Fitting a minibinder to a transposase zinc-finger protein

The surface this binder covers is a stretch of aromatic and other hydrophobic side chains, drawn from loops, strands and a helical region, with an aspartate among them and arginines at either end. It belongs to a Burkholderiales protein, the transposase IS204/IS1001/IS1096/IS1165 zinc-finger domain-containing protein, and the sequence here may be just one domain of it. All structures and binding effects below are computed predictions, not laboratory measurements.

Target sequence: MADHKLDLPFWEGFTVSELERTPGVTRITLLPHVGQAARCSGCGQRSERVHEHGWRTILDLPMLGDAVWLRVRLRRVRCAGCGPCIERVSWLDRHARITRRL

Starting minibinder, 69 residues: SLEEEGRELLREGRRLMRRYEERRRRRGEEESEEEEDELFLLRHRVQLAFTIGNYLLEEYRRRKKAANQ

Here is the predicted structure of the unmutated complex.
Amino acid sequence: MADHKLDLPFWEGFTVSELERTPGVTRITLLPHVGQAARCSGCGQRSERVHEHGWRTILDLPMLGDAVWLRVRLRRVRCAGCGPCIERVSWLDRHARITRRL
Amino acid sequence: SLEEEGRELLREGRRLMRRYEERRRRRGEEESEEEEDELFLLRHRVQLAFTIGNYLLEEYRRRKKAANQ
Repeated sequence: MADHKLDLPFWEGFTVSELERTPGVTRITLLPHVGQAARCSGCGQRSERVHEHGWRTILDLPMLGDAVWLRVRLRRVRCAGCGPCIERVSWLDRHARITRRL
Repeated sequence: SLEEEGRELLREGRRLMRRYEERRRRRGEEESEEEEDELFLLRHRVQLAFTIGNYLLEEYRRRKKAANQ
């Protein structure tokens, strides 16, 4: 079975935890990989001091007639140098910039 | 049906993947920000197609197995 095929995880650092479909809509829930440290958005250093979680919801590109929504669980960390900050997720920021432009 | 939708998504994913690989191989000395953004988007579309397609086929197989019980 070669359908797994891709070791091309675009959503680096995140795992699909749930995929839900209703008529015309697909929702994909993404959680941080278990055990993966968050990176501070201010300095980029890894931090184990996660103190809060939040959600980011993004309207993604449609796929074969379905609207696609991403729900991404983001962590807030306490960075020694920067204080409290949201984790840095580079693919998410780039994705949001590019898809907003379209 | 789940099977038809899943297979269609995998077919689309393979089509997009071939396009992605072709454009990636042609990345040369001249790369604009727009070209990098388009390559990034194309890779993202491949991921969406395979992620959703595989999910639907796994669900189809699960339901077919349960129906044979």

The binder's second helix makes most of the contacts, while its first helix reaches target R21, M63 and L64. Each mutant carries one new binder mutation and is compared with the template, meaning the best design so far. A mutation is carried forward only if it improves on that template.

Q: What does R43E, a charge reversal in the second helix, do?

A: It is expected to make little difference. Binder R43 lies against target F10 and hydrogen-bonds to the backbone of target L8, whereas the glutamate only grazes target L6 and D7. Binder Q47 picks up the bond to L8, which may offset the loss. The starting design remains the template.

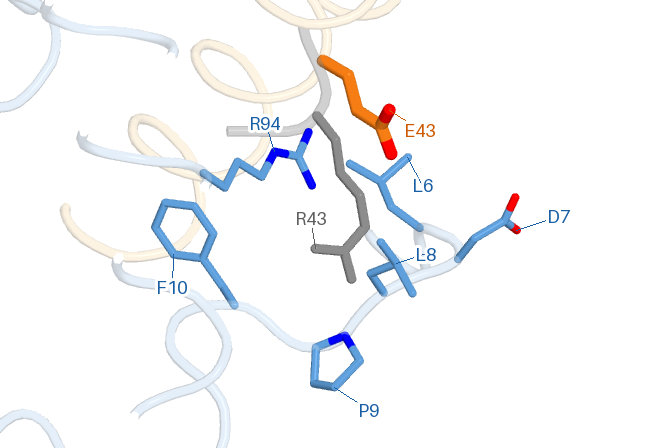
R43E near target L6, D7, L8 and F10, with the old side chain in gray, the new one in orange and target residues in blue. Here and below, any dashes link polar atoms that lie close in one sampled model; some don't hold up in repeat predictions, and the text doesn't count them.

Q: How about F50Q, which trades a ring for an amide farther along that helix?

A: Predicted binding stays about the same. Binder F50 touches target L6, and the glutamine finds no lasting partner. The contact with L6 therefore seems to contribute little, and the template keeps F50.

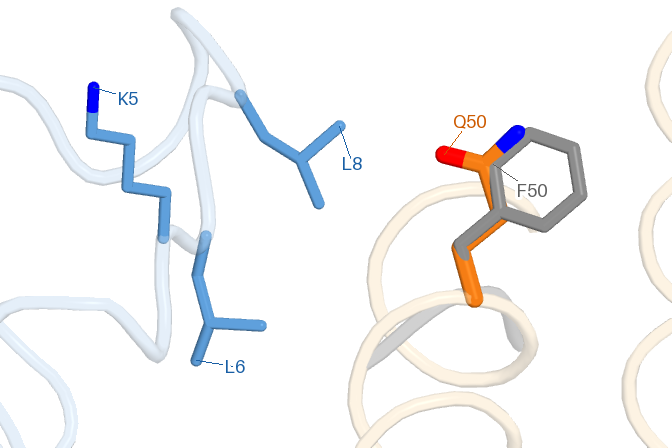
F50Q beside target K5, L6 and L8.

Q: What happens with H44F, in the middle of the second helix?

A: This mutation is expected to help. The histidine sits among target F10, W11, D60 and H95, with a hydrogen bond to D60. Phenylalanine gives up that bond but keeps those neighbors and also reaches target L70 and W91. A larger, nonpolar ring probably suits this mostly aromatic pocket better. H44F joins the template.

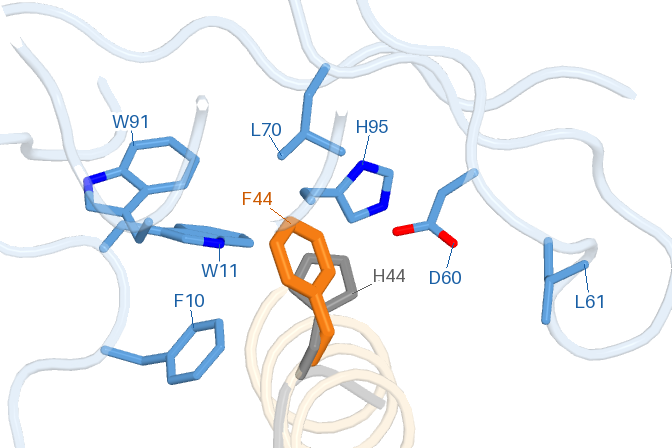
H44F among target F10, W11, D60, L70, W91 and H95.

Q: One turn earlier, what is the effect of F40D?

A: It is expected to hurt. Binder F40 nestles against target F10, W91, R94, H95 and I98. Aspartate keeps I98 and forms a salt bridge with R94, but loses the aromatic partners, while binder E36 and D37 lose their own bonds to R94. The new charge pair apparently cannot replace the packing of a ring, so F40 stays.

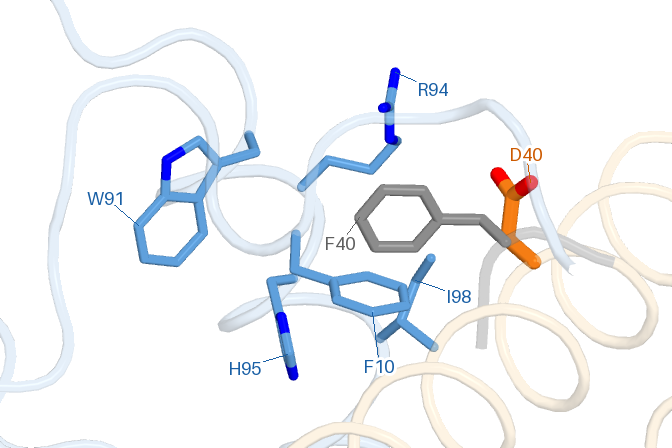
F40D with target F10, W91, R94, H95 and I98.

Q: What does L9F, a larger side chain in the first helix, change?

A: It is expected neither to help nor to hurt. Phenylalanine meets target M63 and L64, just as leucine does. Binder R45 gains a salt bridge to target D60 and a bond to the backbone of target L61, but with no net benefit, and the mutation is set aside.

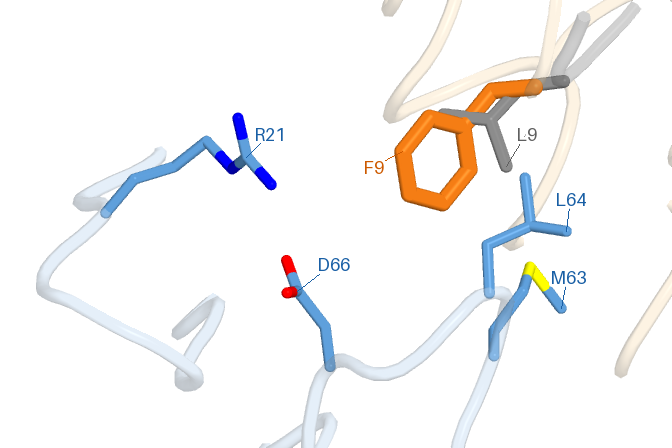
L9F near target R21, M63, L64 and D66.

Q: Back on the second helix, how does Q47A fare?

A: The mutation is expected to help. Alanine touches target F10 and W11 as glutamine does, and binder T51 switches from simple packing against W11 to a hydrogen bond with it. Binder R45 loses its contacts with target P62 and M63. A plausible reading is that a small, helix-favoring residue fits against these rings more easily than a flexible polar one. The template now carries H44F and Q47A.

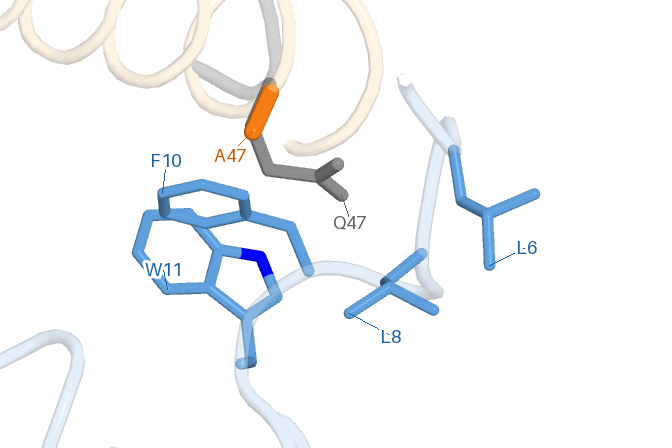
Q47A beside target L6, L8, F10 and W11.

Q: What follows from E33L, which removes a charge early in the second helix?

A: This is expected to hurt badly. Binder E33 forms a salt bridge with target R97, and with leucine there the binder cannot be placed reliably on the target. Losing an acid beside an arginine-rich patch may be the cause, though there are no trustworthy new contacts to check that against. E33 is retained.

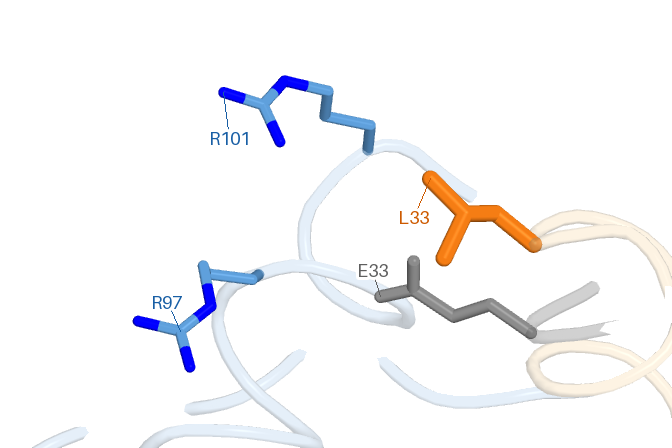
E33L with target R97 and R101.

Q: What about L48M, one hydrophobic residue for another in the second helix?

A: It is expected to hurt a great deal. Binder L48 rests against target W11. Methionine also reaches target D60, M63 and V68, but the binder shifts, losing the salt bridges from its E33 and D37 to target R97 and the hydrogen bond from its T51 to W11. The longer side chain may gain its contacts at the expense of the helix's overall fit. The template keeps leucine.

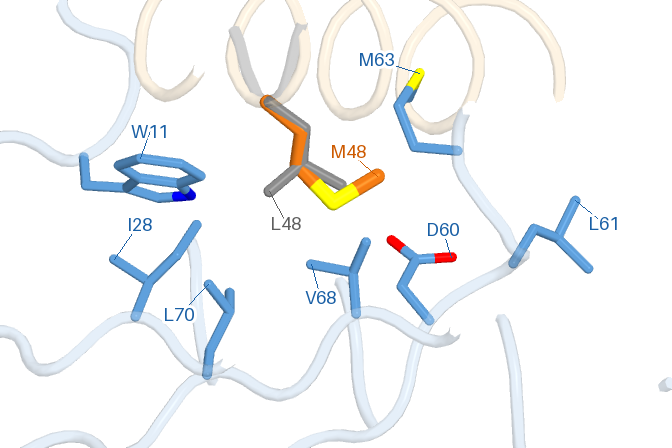
L48M among target W11, D60, M63 and V68.

Q: Toward the far end of that helix, what does Y55H do?

A: No real change is expected. Binder Y55 lies against target L19 and hydrogen-bonds to its backbone. Histidine keeps the packing without the bond, which suggests that the bond adds little. Tyrosine stays in the template.

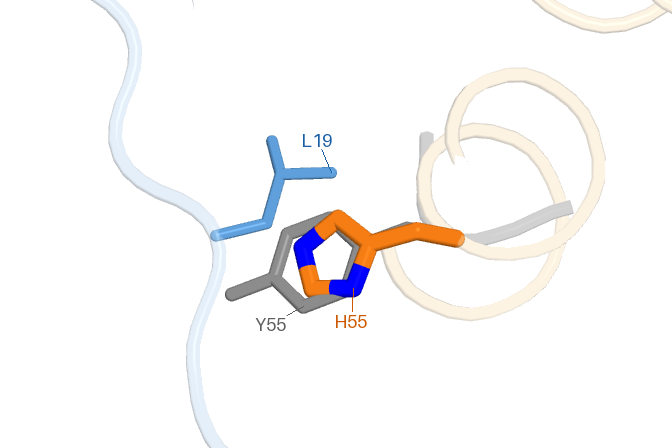
Y55H next to target L19.

Q: How does the second helix respond to R43H?

A: This mutation is expected to hurt severely. In the template, binder R43 leans on target F10, while the mutant has no dependable bound arrangement. The contacts do not explain the result. Glutamate is tolerated here in the starting design, so a simple need for positive charge seems unlikely. R43 remains.

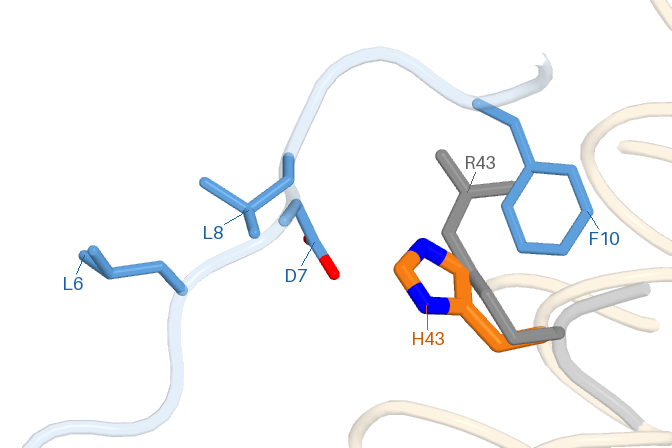
R43H overlaid on the template's pose, near target L6, D7, L8 and F10.

Q: What if L48R puts a charge into the middle of the second helix?

A: It is expected to hurt greatly. Arginine keeps leucine's contact with target W11, touches M63, forms a salt bridge with D60 and bonds to the backbone of L61 and P62. Yet the binder moves, parting its F44 from target L70 and its A47 from W11. As with methionine, a longer side chain seems to unseat its neighbors, and the mutant is dropped.

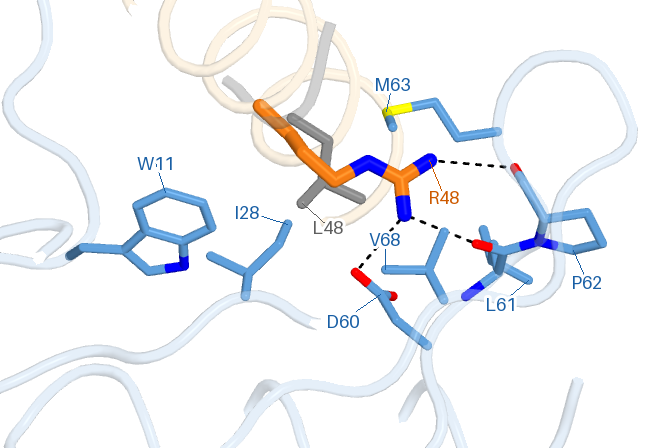
L48R with target W11, D60, L61, P62 and M63.

Q: What does F44Y, which adds a hydroxyl to the ring, bring?

A: The addition is expected to hurt. Binder F44 contacts target F10, W11, L70, W91 and H95. Tyrosine hydrogen-bonds to target W11 and D60 but no longer reaches L70 or W91, and the binder shifts, with its F40 also losing W91. Satisfying the hydroxyl probably draws the ring away from the nonpolar part of the pocket. F44 is kept.

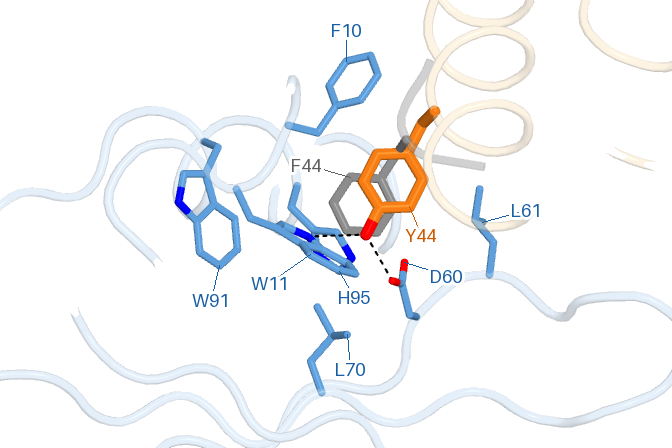
F44Y among target F10, W11, D60, L70, W91 and H95.

Q: How does F40Q, a neutral polar replacement, compare with the template?

A: It is expected to hurt. Of the ring's target partners, glutamine keeps only R94. The binder also repositions, and its F44 comes away from target F10, W11 and L70. Together with F40D, this suggests that the site prefers a broad hydrophobic face to a polar group, charged or not. The template is unchanged.

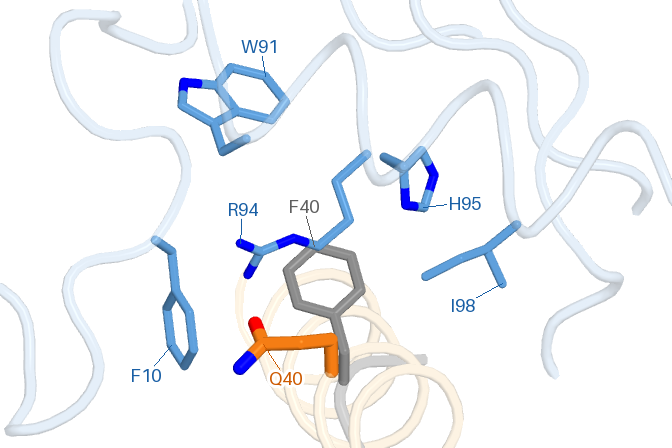
F40Q with target F10, W91, R94, H95 and I98.

Q: What happens when F44V introduces a small, branched side chain?

A: Valine is expected to hurt. Where phenylalanine extends to target L70 and W91, valine only brushes W11 and L59. The binder shifts, and its F40 and R43 both lose target F10. Valine is probably too short for the pocket, and it is not adopted.

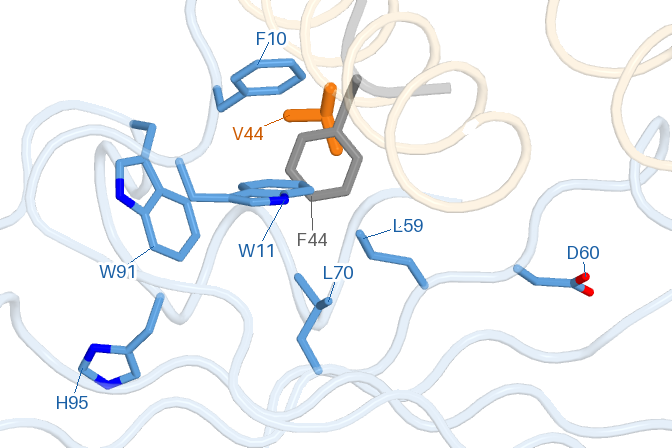
F44V near target F10, W11, L59, L70 and W91.

Q: And F44L, with a mid-sized aliphatic side chain?

A: This too is expected to hurt. Leucine touches target W11 and L61 but misses F10, L70, W91 and H95. In the shifted complex, binder D37 loses its salt bridges to target R94 and R101. Hydrophobicity alone appears insufficient without the reach and flat shape of phenylalanine, which stays.

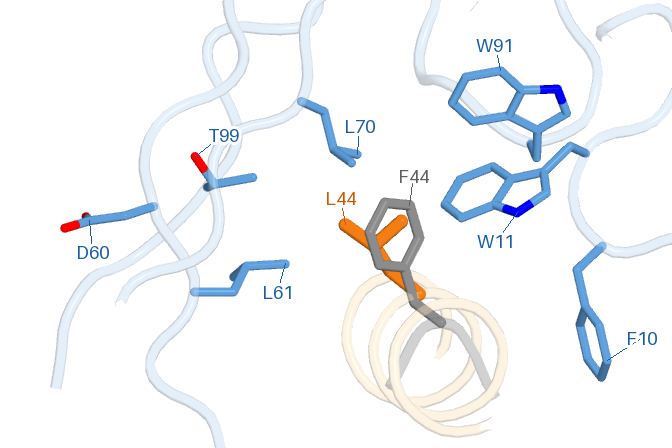
F44L among target F10, W11, L61, L70 and W91.

Q: What does E8R, a charge reversal in the first helix, do?

A: Its expected effect is neutral. Binder E8 makes only glancing contact with target L64, while arginine hydrogen-bonds to the backbone of target M63. Elsewhere, binder D37 loses its salt bridge with target R97. The changes may cancel or may both be minor, and the template keeps E8.

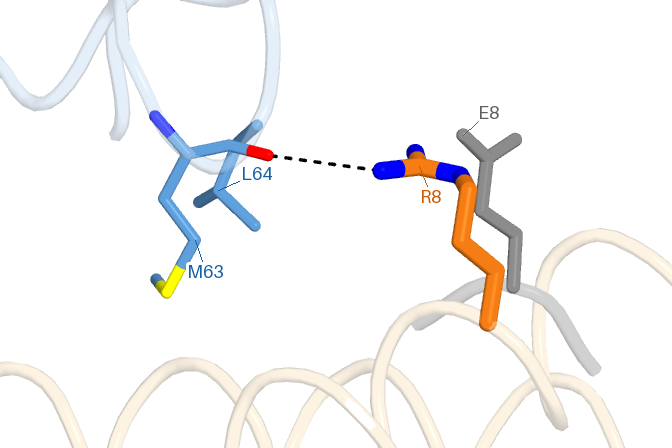
E8R beside target M63 and L64.

Q: Next door, what comes of shortening a side chain with L9A?

A: It is expected to help. Binder L9 lies against target M63 and L64, and alanine scarcely reaches L64. However, binder E12 now meets L64, and binder R45 and L48 meet M63. The freed space may let both helices settle against this target loop. Since phenylalanine is tolerated here in an earlier template, this looks more like improved fit than relief of a serious clash. L9A is carried forward.

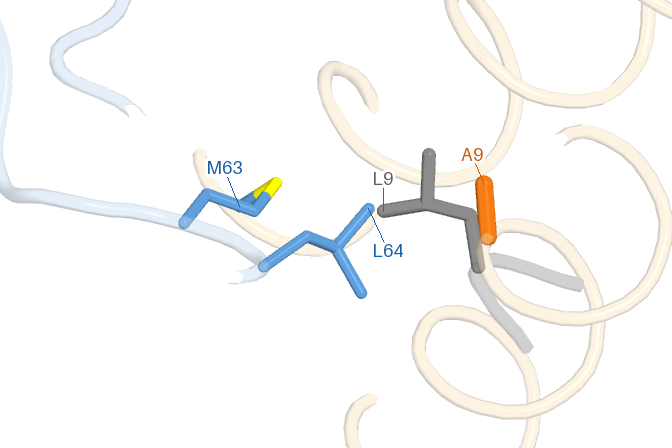
L9A beside target M63 and L64.

The best design overall combines L9A, H44F and Q47A. It is predicted to be a far better binder than the starting design, and its interface is modelled with confidence.

Final sequence: SLEEEGREALREGRRLMRRYEERRRRRGEEESEEEEDELFLLRFRVALAFTIGNYLLEEYRRRKKAANQ

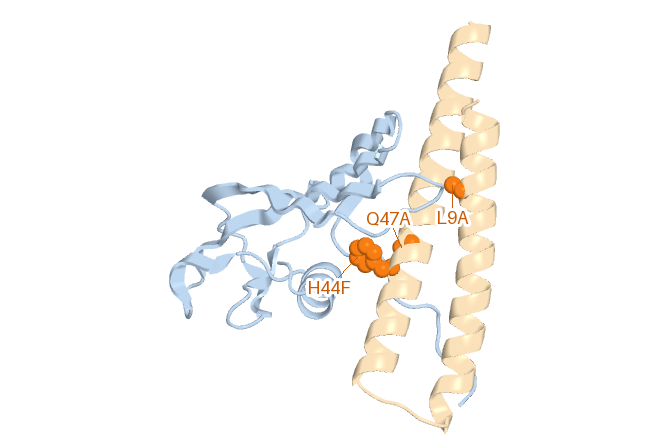
The final complex, with the target in pale blue, the binder in pale orange and the side chains changed by L9A, H44F and Q47A as orange spheres.

For this target, the predictions favor a helix anchored by phenylalanines at binder positions 40 and 44. The first covers target F10, W91, R94, H95 and I98, and the second fills the adjoining pocket that includes W11 and L70. Beside them, the preferred binder residues are alanine at 47, against the target's F10 and W11 rings, and leucine at 48, with another alanine at 9 near target M63 and L64. Binder T51, I52 and Y55 extend the interface over the target's strands, although 51 and 52 are untested. Binder positions 8, 50 and 55 each tolerate the replacement tried.

The predictions argue against polar residues at binder position 40, aliphatic side chains or more polar rings at 44, and long side chains such as methionine or arginine at 48. They also disfavor histidine at 43 and leucine in place of the acid at 33, even though the E33 salt bridge is not among the final design's contacts. Above all, they favor keeping the two phenylalanines seated over adding hydrogen bonds or salt bridges that disturb the surrounding fit.